# Editing a minibinder against a Sphingomonadales tail assembly chaperone

The target was a tail assembly chaperone from Sphingomonadales, possibly a single domain of it.

Target sequence: MDIGNLGKKIDLNPGTWIEDVPDMEGVRFLVRSTNFKPFKIASAGLARRSGKKLRTDAGVVNFAVTMGSALAEHILLDWDGVTENGKPLKYDAKKALALLTADDDFGIGDAYRRAVEWAGDQVAERIAETAEEAAGN

Starting binder: MDEDDLEEAIEEFNSSYRYFWRIWRKYRRAKRKGKLTKKIRKKAYRAYRAFIRAADLFLAALEDDDDD

In silico complex, binder last:
Amino acid sequence: MDIGNLGKKIDLNPGTWIEDVPDMEGVRFLVRSTNFKPFKIASAGLARRSGKKLRTDAGVVNFAVTMGSALAEHILLDWDGVTENGKPLKYDAKKALALLTADDDFGIGDAYRRAVEWAGDQVAERIAETAEEAAGN
Amino acid sequence: MDEDDLEEAIEEFNSSYRYFWRIWRKYRRAKRKGKLTKKIRKKAYRAYRAFIRAADLFLAALEDDDDD
């Protein structure tokens, strides 16, 4: 059982540790597959609620930042090897949310959103590959 | 309601979602470097619209699947 889920109903999707994250040496993420249905529902709901605002450059930027909240809630469960001011930063859900929803011109929020989504895609690919190998028999 | 229709909507949502992210990053990179073109802006806008349509279809299919 993942400690990050204390106080919640047991989730049968505990995530997978993904290593070798591009451009993030020494970092690994515990993530669910991006095919996780609650993430897809949250993502679609955010897109629908953003509607008309997504017709402007500012609205599209805000949507990308808001998608970070869906990643923080449904995909990213833990991390290892993340640092702040040169010191190890222990995973904390509030810090993860702040990082994944950061809207900065330096792009750190964008970098982490991409890395977490990439990691979740790796989980999805591993599941699909396993299913194909079993069926290929 | 037909489970195949929901799965097709999910696949379309996934495809448009990934494309939107890819194009959005291209847009952001170009804007940051002062190299944003009309072509890149138009592609980003089309990617966003396709994603919104796919999101609406996915949510509609989900509601039909759960509806009486």
């Amino acid at each position: 059982m993942d400690i990050g889920n204390l106080g919640k109903k047991i989730d049968l999707n505990p995530g997978t540790w993904i290593e070798d994250v591009p451009d993030m040496e020494g970092v690994r993420f515990l993530v669910r597959s991006t095919n996780f249905k609650p993430f897809k529902i949250a993502s679609a709901g955010l897109a629908r609620r953003s509607g008309k605002k997504l017709r402007t450059d500012a609205g599209v930027v805000n949507f990308a930042v808001t998608m970070g909240s869906a990643l923080a809630e449904h995909i990213l469960l833990d991390w290892d090897g993340v640092t702040e001011n040169g010191k190890p930063l222990k995973y904390d859900a509030k810090k993860a949310l702040a990082l994944l929803t950061a809207d900065d011109d330096f792009g750190i929020g964008d970098a982490y959103r991409r890395a977490v989504e990439w990691a979740g895609d790796q989980v999805a690919e591993r599941i699909a590959e396993t299913a194909e190998e079993a069926a290929g028999n | 309601m037909d489970e195949d229709d929901l799965e097709e909507a999910i696949e379309e949502f996934n495809s448009s979602y990934r494309y939107f992210w890819r194009i959005w990053r291209k847009y952001r990179r170009a804007k940051r470097k002062g190299k944003l073109t009309k072509k890149i802006r138009k592609k980003a806008y089309r990617a966003y619209r396709a994603f919104i349509r796919a999101a609406d279809l996915f949510l509609a299919a989900l509601e039909d699947d759960d509806d009486d």

All structures and effects on binding described here were computed, not measured, and may be mistaken.

## Y17R and F58D

The first variant, Y17R with F58D, ranked lower than the starting design, which remained the parent sequence (the best design so far). In the binder's first helix, Y17 had lain against target M67 and hydrogen-bonded to E117. In its second, F58 had covered target K40, I41 and A44. The variant could not be placed reliably, perhaps because charged groups replaced rings that had covered nonpolar surface.

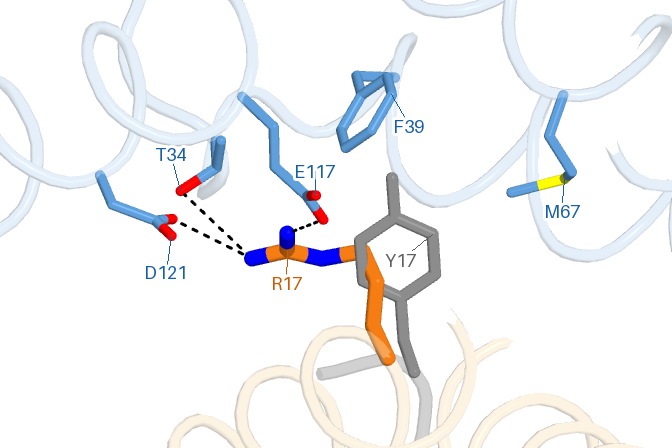
Y17R near target M67 and E117, with the old side chain gray, the new one orange and target residues blue. Each close-up shows one of several predicted models, with close polar atoms joined by dashes; some don't hold up in repeat predictions, and the text doesn't count them.

## F58R, A60G and L62I

Combining F58R, A60G and L62I in the second helix gave a far lower rank. Binder L62 had met target I41 beside the F58 ring, while A60 had no lasting contact. No dependable binding geometry emerged. Arginine may have been repelled by target K40, and glycine tends to loosen helices, but neither effect was isolated.

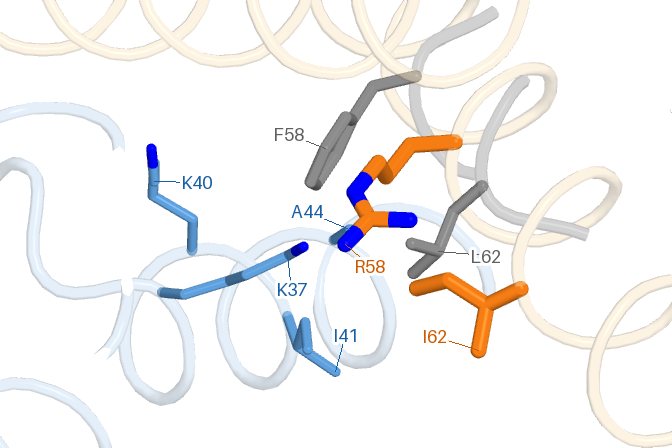
F58R and L62I with target K37, K40, I41 and A44.

## W21Q and L62Q

With W21Q and L62Q, the rank was essentially unchanged, and the parent sequence stayed. Binder W21 and L62 had made nonpolar contacts with target M67 and I41. The glutamines instead hydrogen-bonded to target E117 and K37, respectively, which may have offset the lost packing.

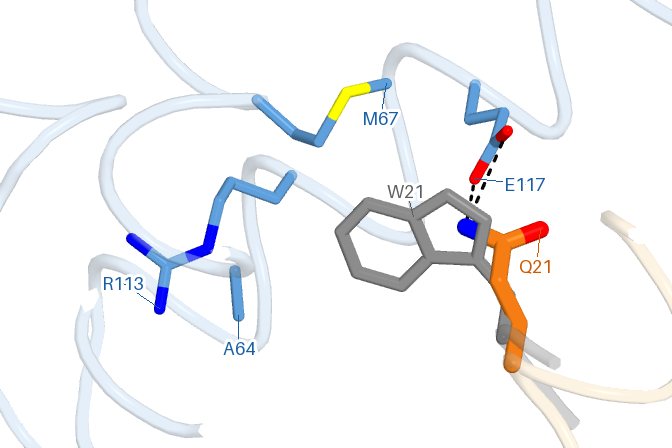
W21Q among target A64, M67, R113 and E117.

## R28Y and D56E

R28Y and D56E ranked level with the parent sequence and were not kept. Binder R28 had only grazed target V61 and D104, whereas tyrosine rested against A64, F106 and D110. The longer acid at binder position 56 exchanged a salt bridge with target R48 for one with K52. The added packing brought no evident net gain.

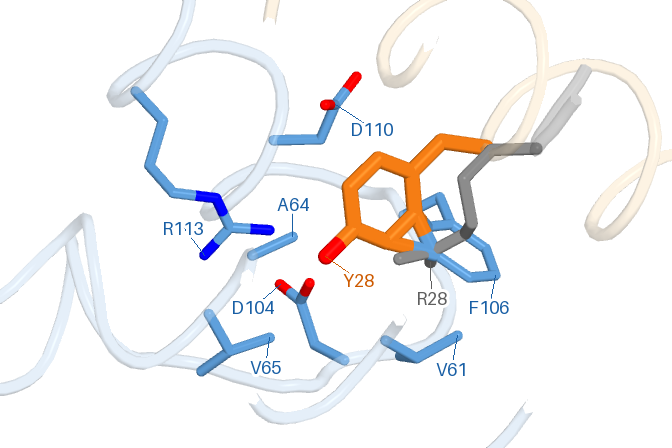
R28Y near target A64, F106 and D110.

## R18M and R25K

The variant carrying R18M and R25K ranked lower. Binder R18 had formed a salt bridge with target D121, and R25 had paired with D110 while lying along the like-charged R114. Lysine kept the charge but lacked arginine's flat end, and methionine was neutral. The variant's placement was too uncertain to show which difference mattered.

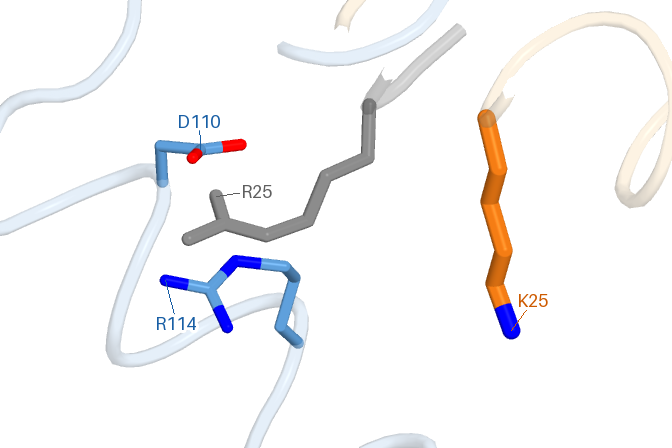
R25K beside target D110 and R114.

## F13N and N14P

F13N with N14P also ranked lower, and yielded no trustworthy model of the complex. Binder F13 had covered target K40, S43 and A44, and N14 had hydrogen-bonded to K40. Asparagine offered less nonpolar surface than the ring, and proline, which cannot donate a backbone hydrogen bond, probably disturbed the first helix.

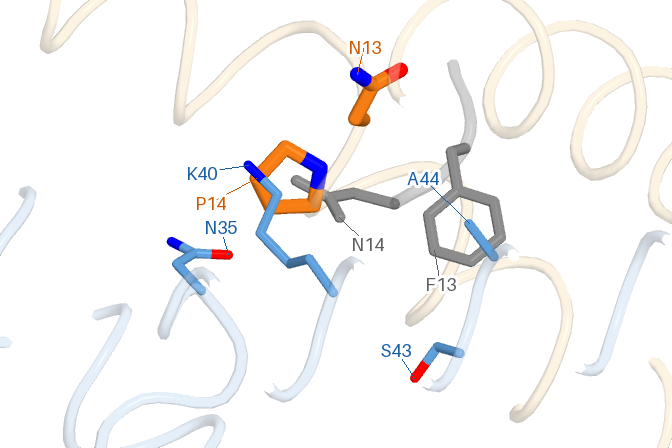
F13N and N14P near target K40, S43 and A44.

## N14D, R25Y and Y45H

Together, N14D, R25Y and Y45H ranked far higher and became the parent sequence. Binder D14 turned the hydrogen bond to target K40 into a salt bridge. Y25 gave up arginine's salt bridge to target D110, but lay against D110 and R114 and hydrogen-bonded to the R114 backbone, presumably with less repulsion.

In the second helix, Y45 had only brushed target R55, while H45 met T56 and V60 and hydrogen-bonded to D57. Binder R28 also gained salt bridges to target D103 and D110. Any of the three edits could have driven the gain.

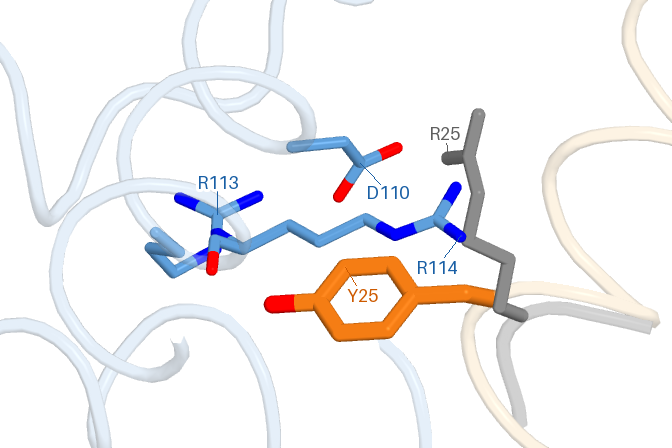
R25Y with target D110, R113 and R114.

## F13I, R29F and Y48F

The rank fell sharply with F13I, R29F and Y48F. Binder I13 kept F13's contact with target A44 but lost K40. F29 removed a positive charge near target R114 without finding a partner. F48 still met target V60 and F63 and added L54, but lacked the hydroxyl that had bonded to the S50 backbone. Binder Y17 also left target M67, so the cause remained unresolved.

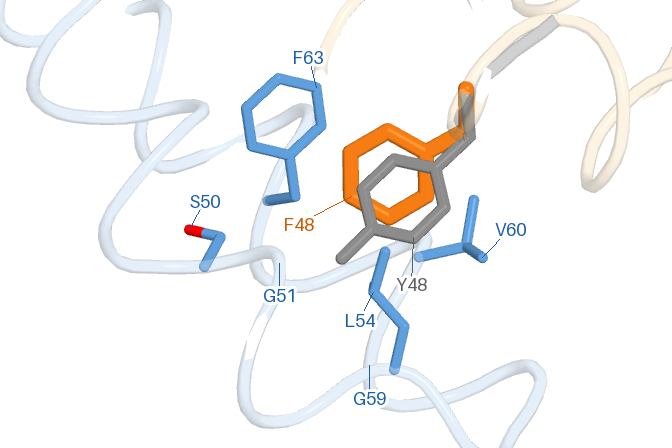
Y48F near target S50, L54, V60 and F63.

## I10E and Y27F

I10E and Y27F ranked higher, and both were carried forward. Binder I10 had scarcely reached target K40, whereas E10 formed salt bridges with K37 and K40, a plausible benefit of placing an acid beside lysines. Further along the first helix, F27 settled against target D57, which Y27 had only skimmed in the parent sequence.

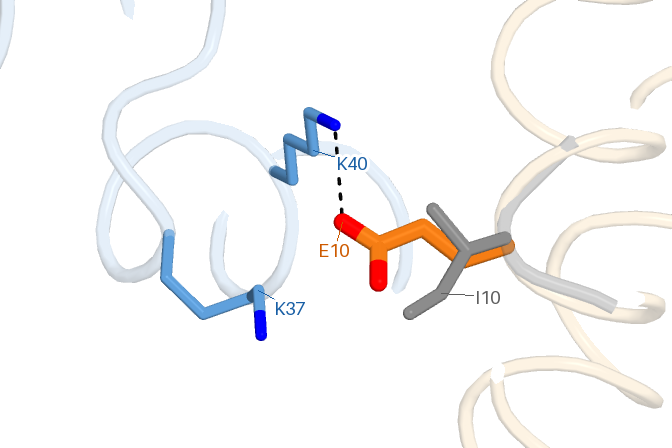
I10E beside target K37 and K40.

## E10G, R32K and A60L

Introducing E10G, R32K and A60L lowered the rank. Binder K32 preserved arginine's salt bridge to target D110, and L60, like alanine, hardly reached target R48. G10, however, lost the salt bridges to target K37 and K40. That loss was the likeliest explanation, although binder Y25 and R28 also shed some packing.

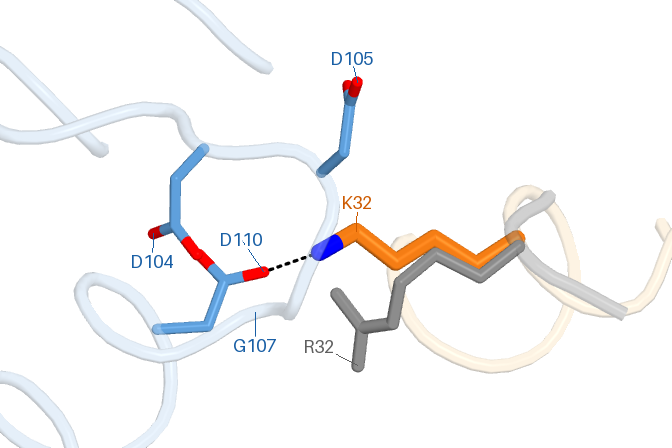
R32K near target D104, D105, G107 and D110.

## Y25D and F58Q

Y25D with F58Q ranked far lower and left the binder's position uncertain. Binder Y25 had lain across target D110 and R114, and F58 across K40 and A44. Neither polar replacement offered a broad ring face, and D25 may also have been repelled by target D110.

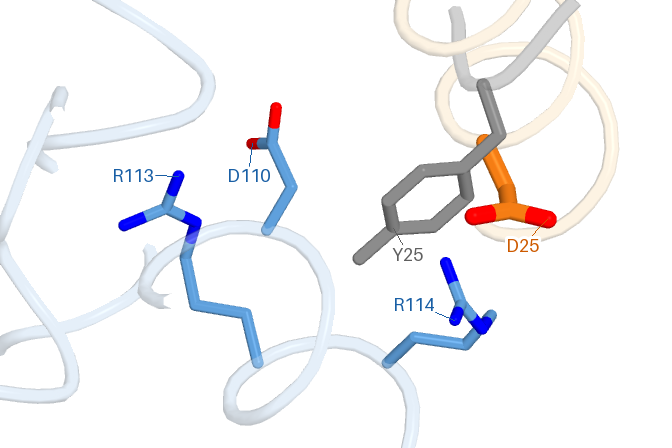
Y25D with target D110, R113 and R114.

## W24Y and A60D

The pair W24Y and A60D ranked higher and gave a new parent sequence. Binder W24 had contacted target A64 and D110, while the smaller Y24 fitted against the nonpolar V60, V61 and A64. D60 formed a salt bridge with target R48, where alanine had made only marginal contact. Binder Y48 also gained a further hydrogen bond to target S50. Both packing and charge pairing could have helped.

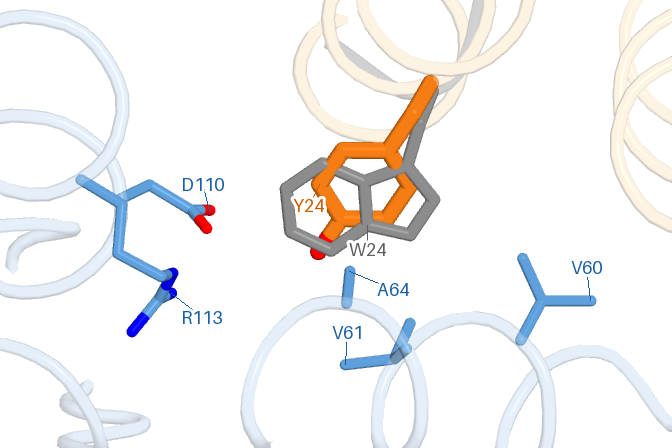
W24Y near target V60, V61, A64 and D110.

## S15R and L57R

S15R and L57R made no appreciable difference to the rank and were dropped. Neither binder position, one in each helix, held a consistent target contact before or after, so the added charges apparently had nothing to act on.

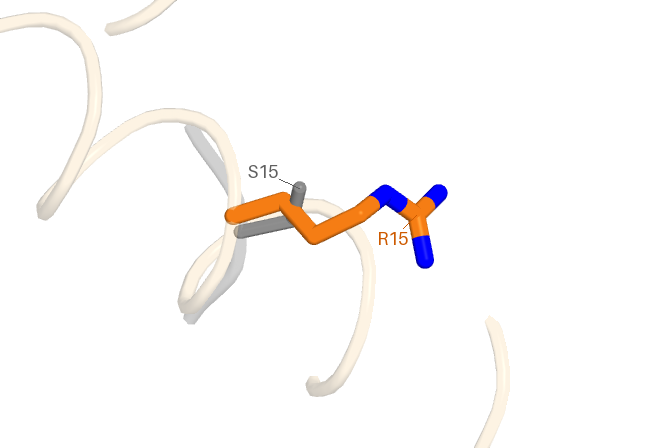
S15R, with no target residue close enough to be drawn.

## I52E and D65Y

The variant with I52E and D65Y ranked about the same, and the parent sequence stood. Binder I52 had touched target A47, and E52 touched G51 instead without forming a salt bridge. Position 65 stayed clear of the target with either residue. Nearby packing shifted, with gains and losses that may have cancelled.

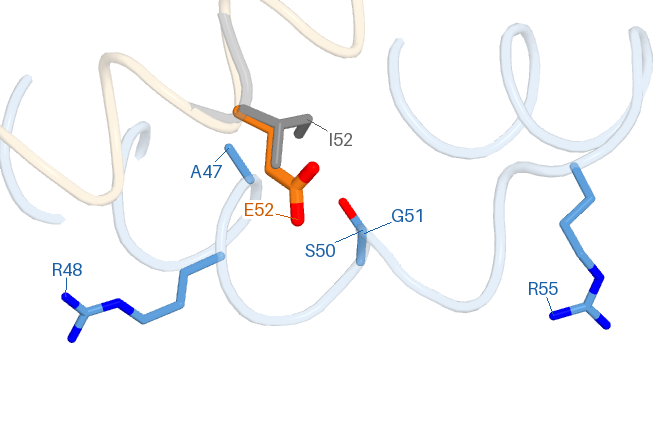
I52E near target A47, R48 and G51.

## F27P and L62I

A far lower rank followed F27P and L62I. Binder I62 kept leucine's contact with target I41, but P27 lost the ring's contact with D57. Binder F20 also left target V60, and R28 traded V61 and D103 for D105 and F106. These shifts suggested that proline distorted the first helix, though L62I, present in an earlier steep fall, could not be excluded.

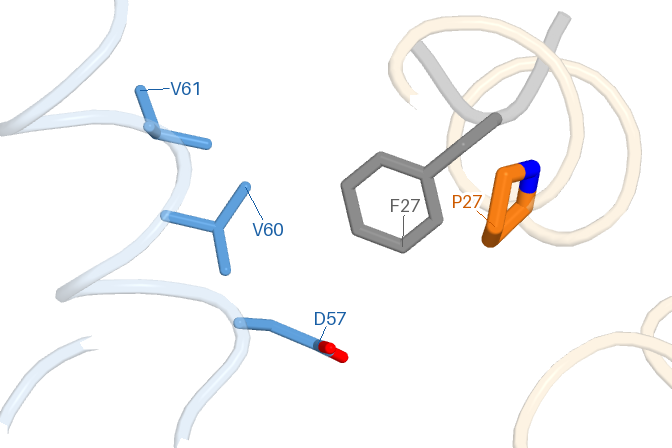
F27P beside target D57, V60 and V61.

## R18K and Y48A

R18K and Y48A left the rank roughly where it was and were not adopted. Binder K18 lost arginine's salt bridges to target E117 and D121. A48 retained only target F63, giving up R55, V60 and the hydrogen bonds to S50. The contacts did not explain this tolerance, which argued against blaming the earlier Y48F variant's fall on its missing hydroxyl alone.

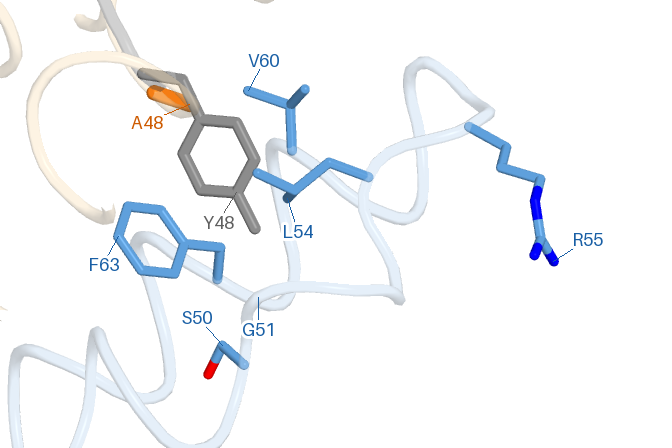
Y48A among target S50, R55, V60 and F63.

## R18E and Y24F

R18E with Y24F ranked alongside the parent sequence, which was retained. Binder E18 lost the salt bridges to target E117 and D121, again suggesting that they were dispensable. F24 met target V60, V61 and A64 just as tyrosine had, so the ring seemed to matter more than its hydroxyl.

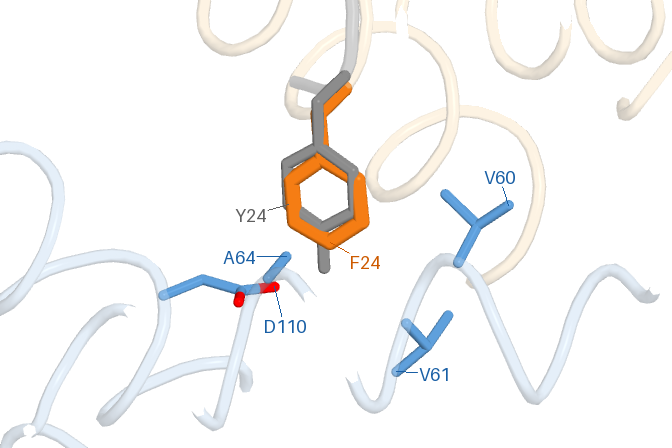
Y24F with target V60, V61 and A64.

## K31V, F51L and D56N

The rank held steady with K31V, F51L and D56N, and none was kept. Binder V31 lost lysine's faint contact with target V61, and L51 kept F63 but released M67. N56 still lay against target R48, without aspartate's salt bridge or backbone hydrogen bond. Binder D60 may have compensated as a partner for that arginine.

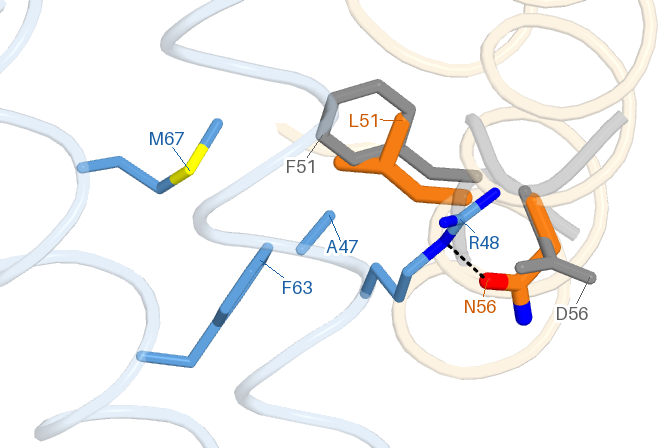
F51L and D56N near target A47, R48, F63 and M67.

## The final design and what the target favors

The best design was the parent sequence reached with W24Y and A60D, which also carried I10E, N14D, R25Y, Y27F and Y45H. It ranked far higher than the start, with a confidently predicted interface.

Final binder: MDEDDLEEAEEEFDSSYRYFWRIYYKFRRAKRKGKLTKKIRKKAHRAYRAFIRAADLFLDALEDDDDD

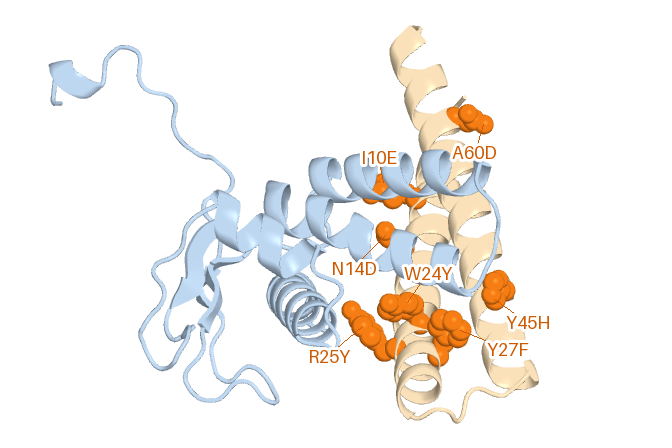
The final complex, with the target pale blue, the binder pale orange and side chains that differ from the start as orange spheres.

The predictions favored two intact helices presenting mostly aromatic side chains to the target's nonpolar surface. Binder F13 and F58 covered target K40 and A44, while Y17, F20, W21, Y24 and F51 spread over the patch formed by V60, V61, F63, A64 and M67. Tyrosine or phenylalanine suited binder position 24. Neutral rings also suited position 25, against target R114, and positions 27 and 45, near D57.

Around this core, the predictions favored complementary charges: acids at binder positions 10 and 14 for target K37 and K40, an acid at 60 for R48, and basic residues at 28 and 32 for D110. Binder positions 15, 18, 52, 57 and 65 appeared permissive, and the variants with W21Q, Y48A or F51L held their rank.

The changes to avoid were proline in the first helix, glycine at binder position 10 or 60, replacement of F13, and polar or charged substitutes for Y17, Y25 or F58. Because every variant combined edits, these preferences remained inferences about predicted binding.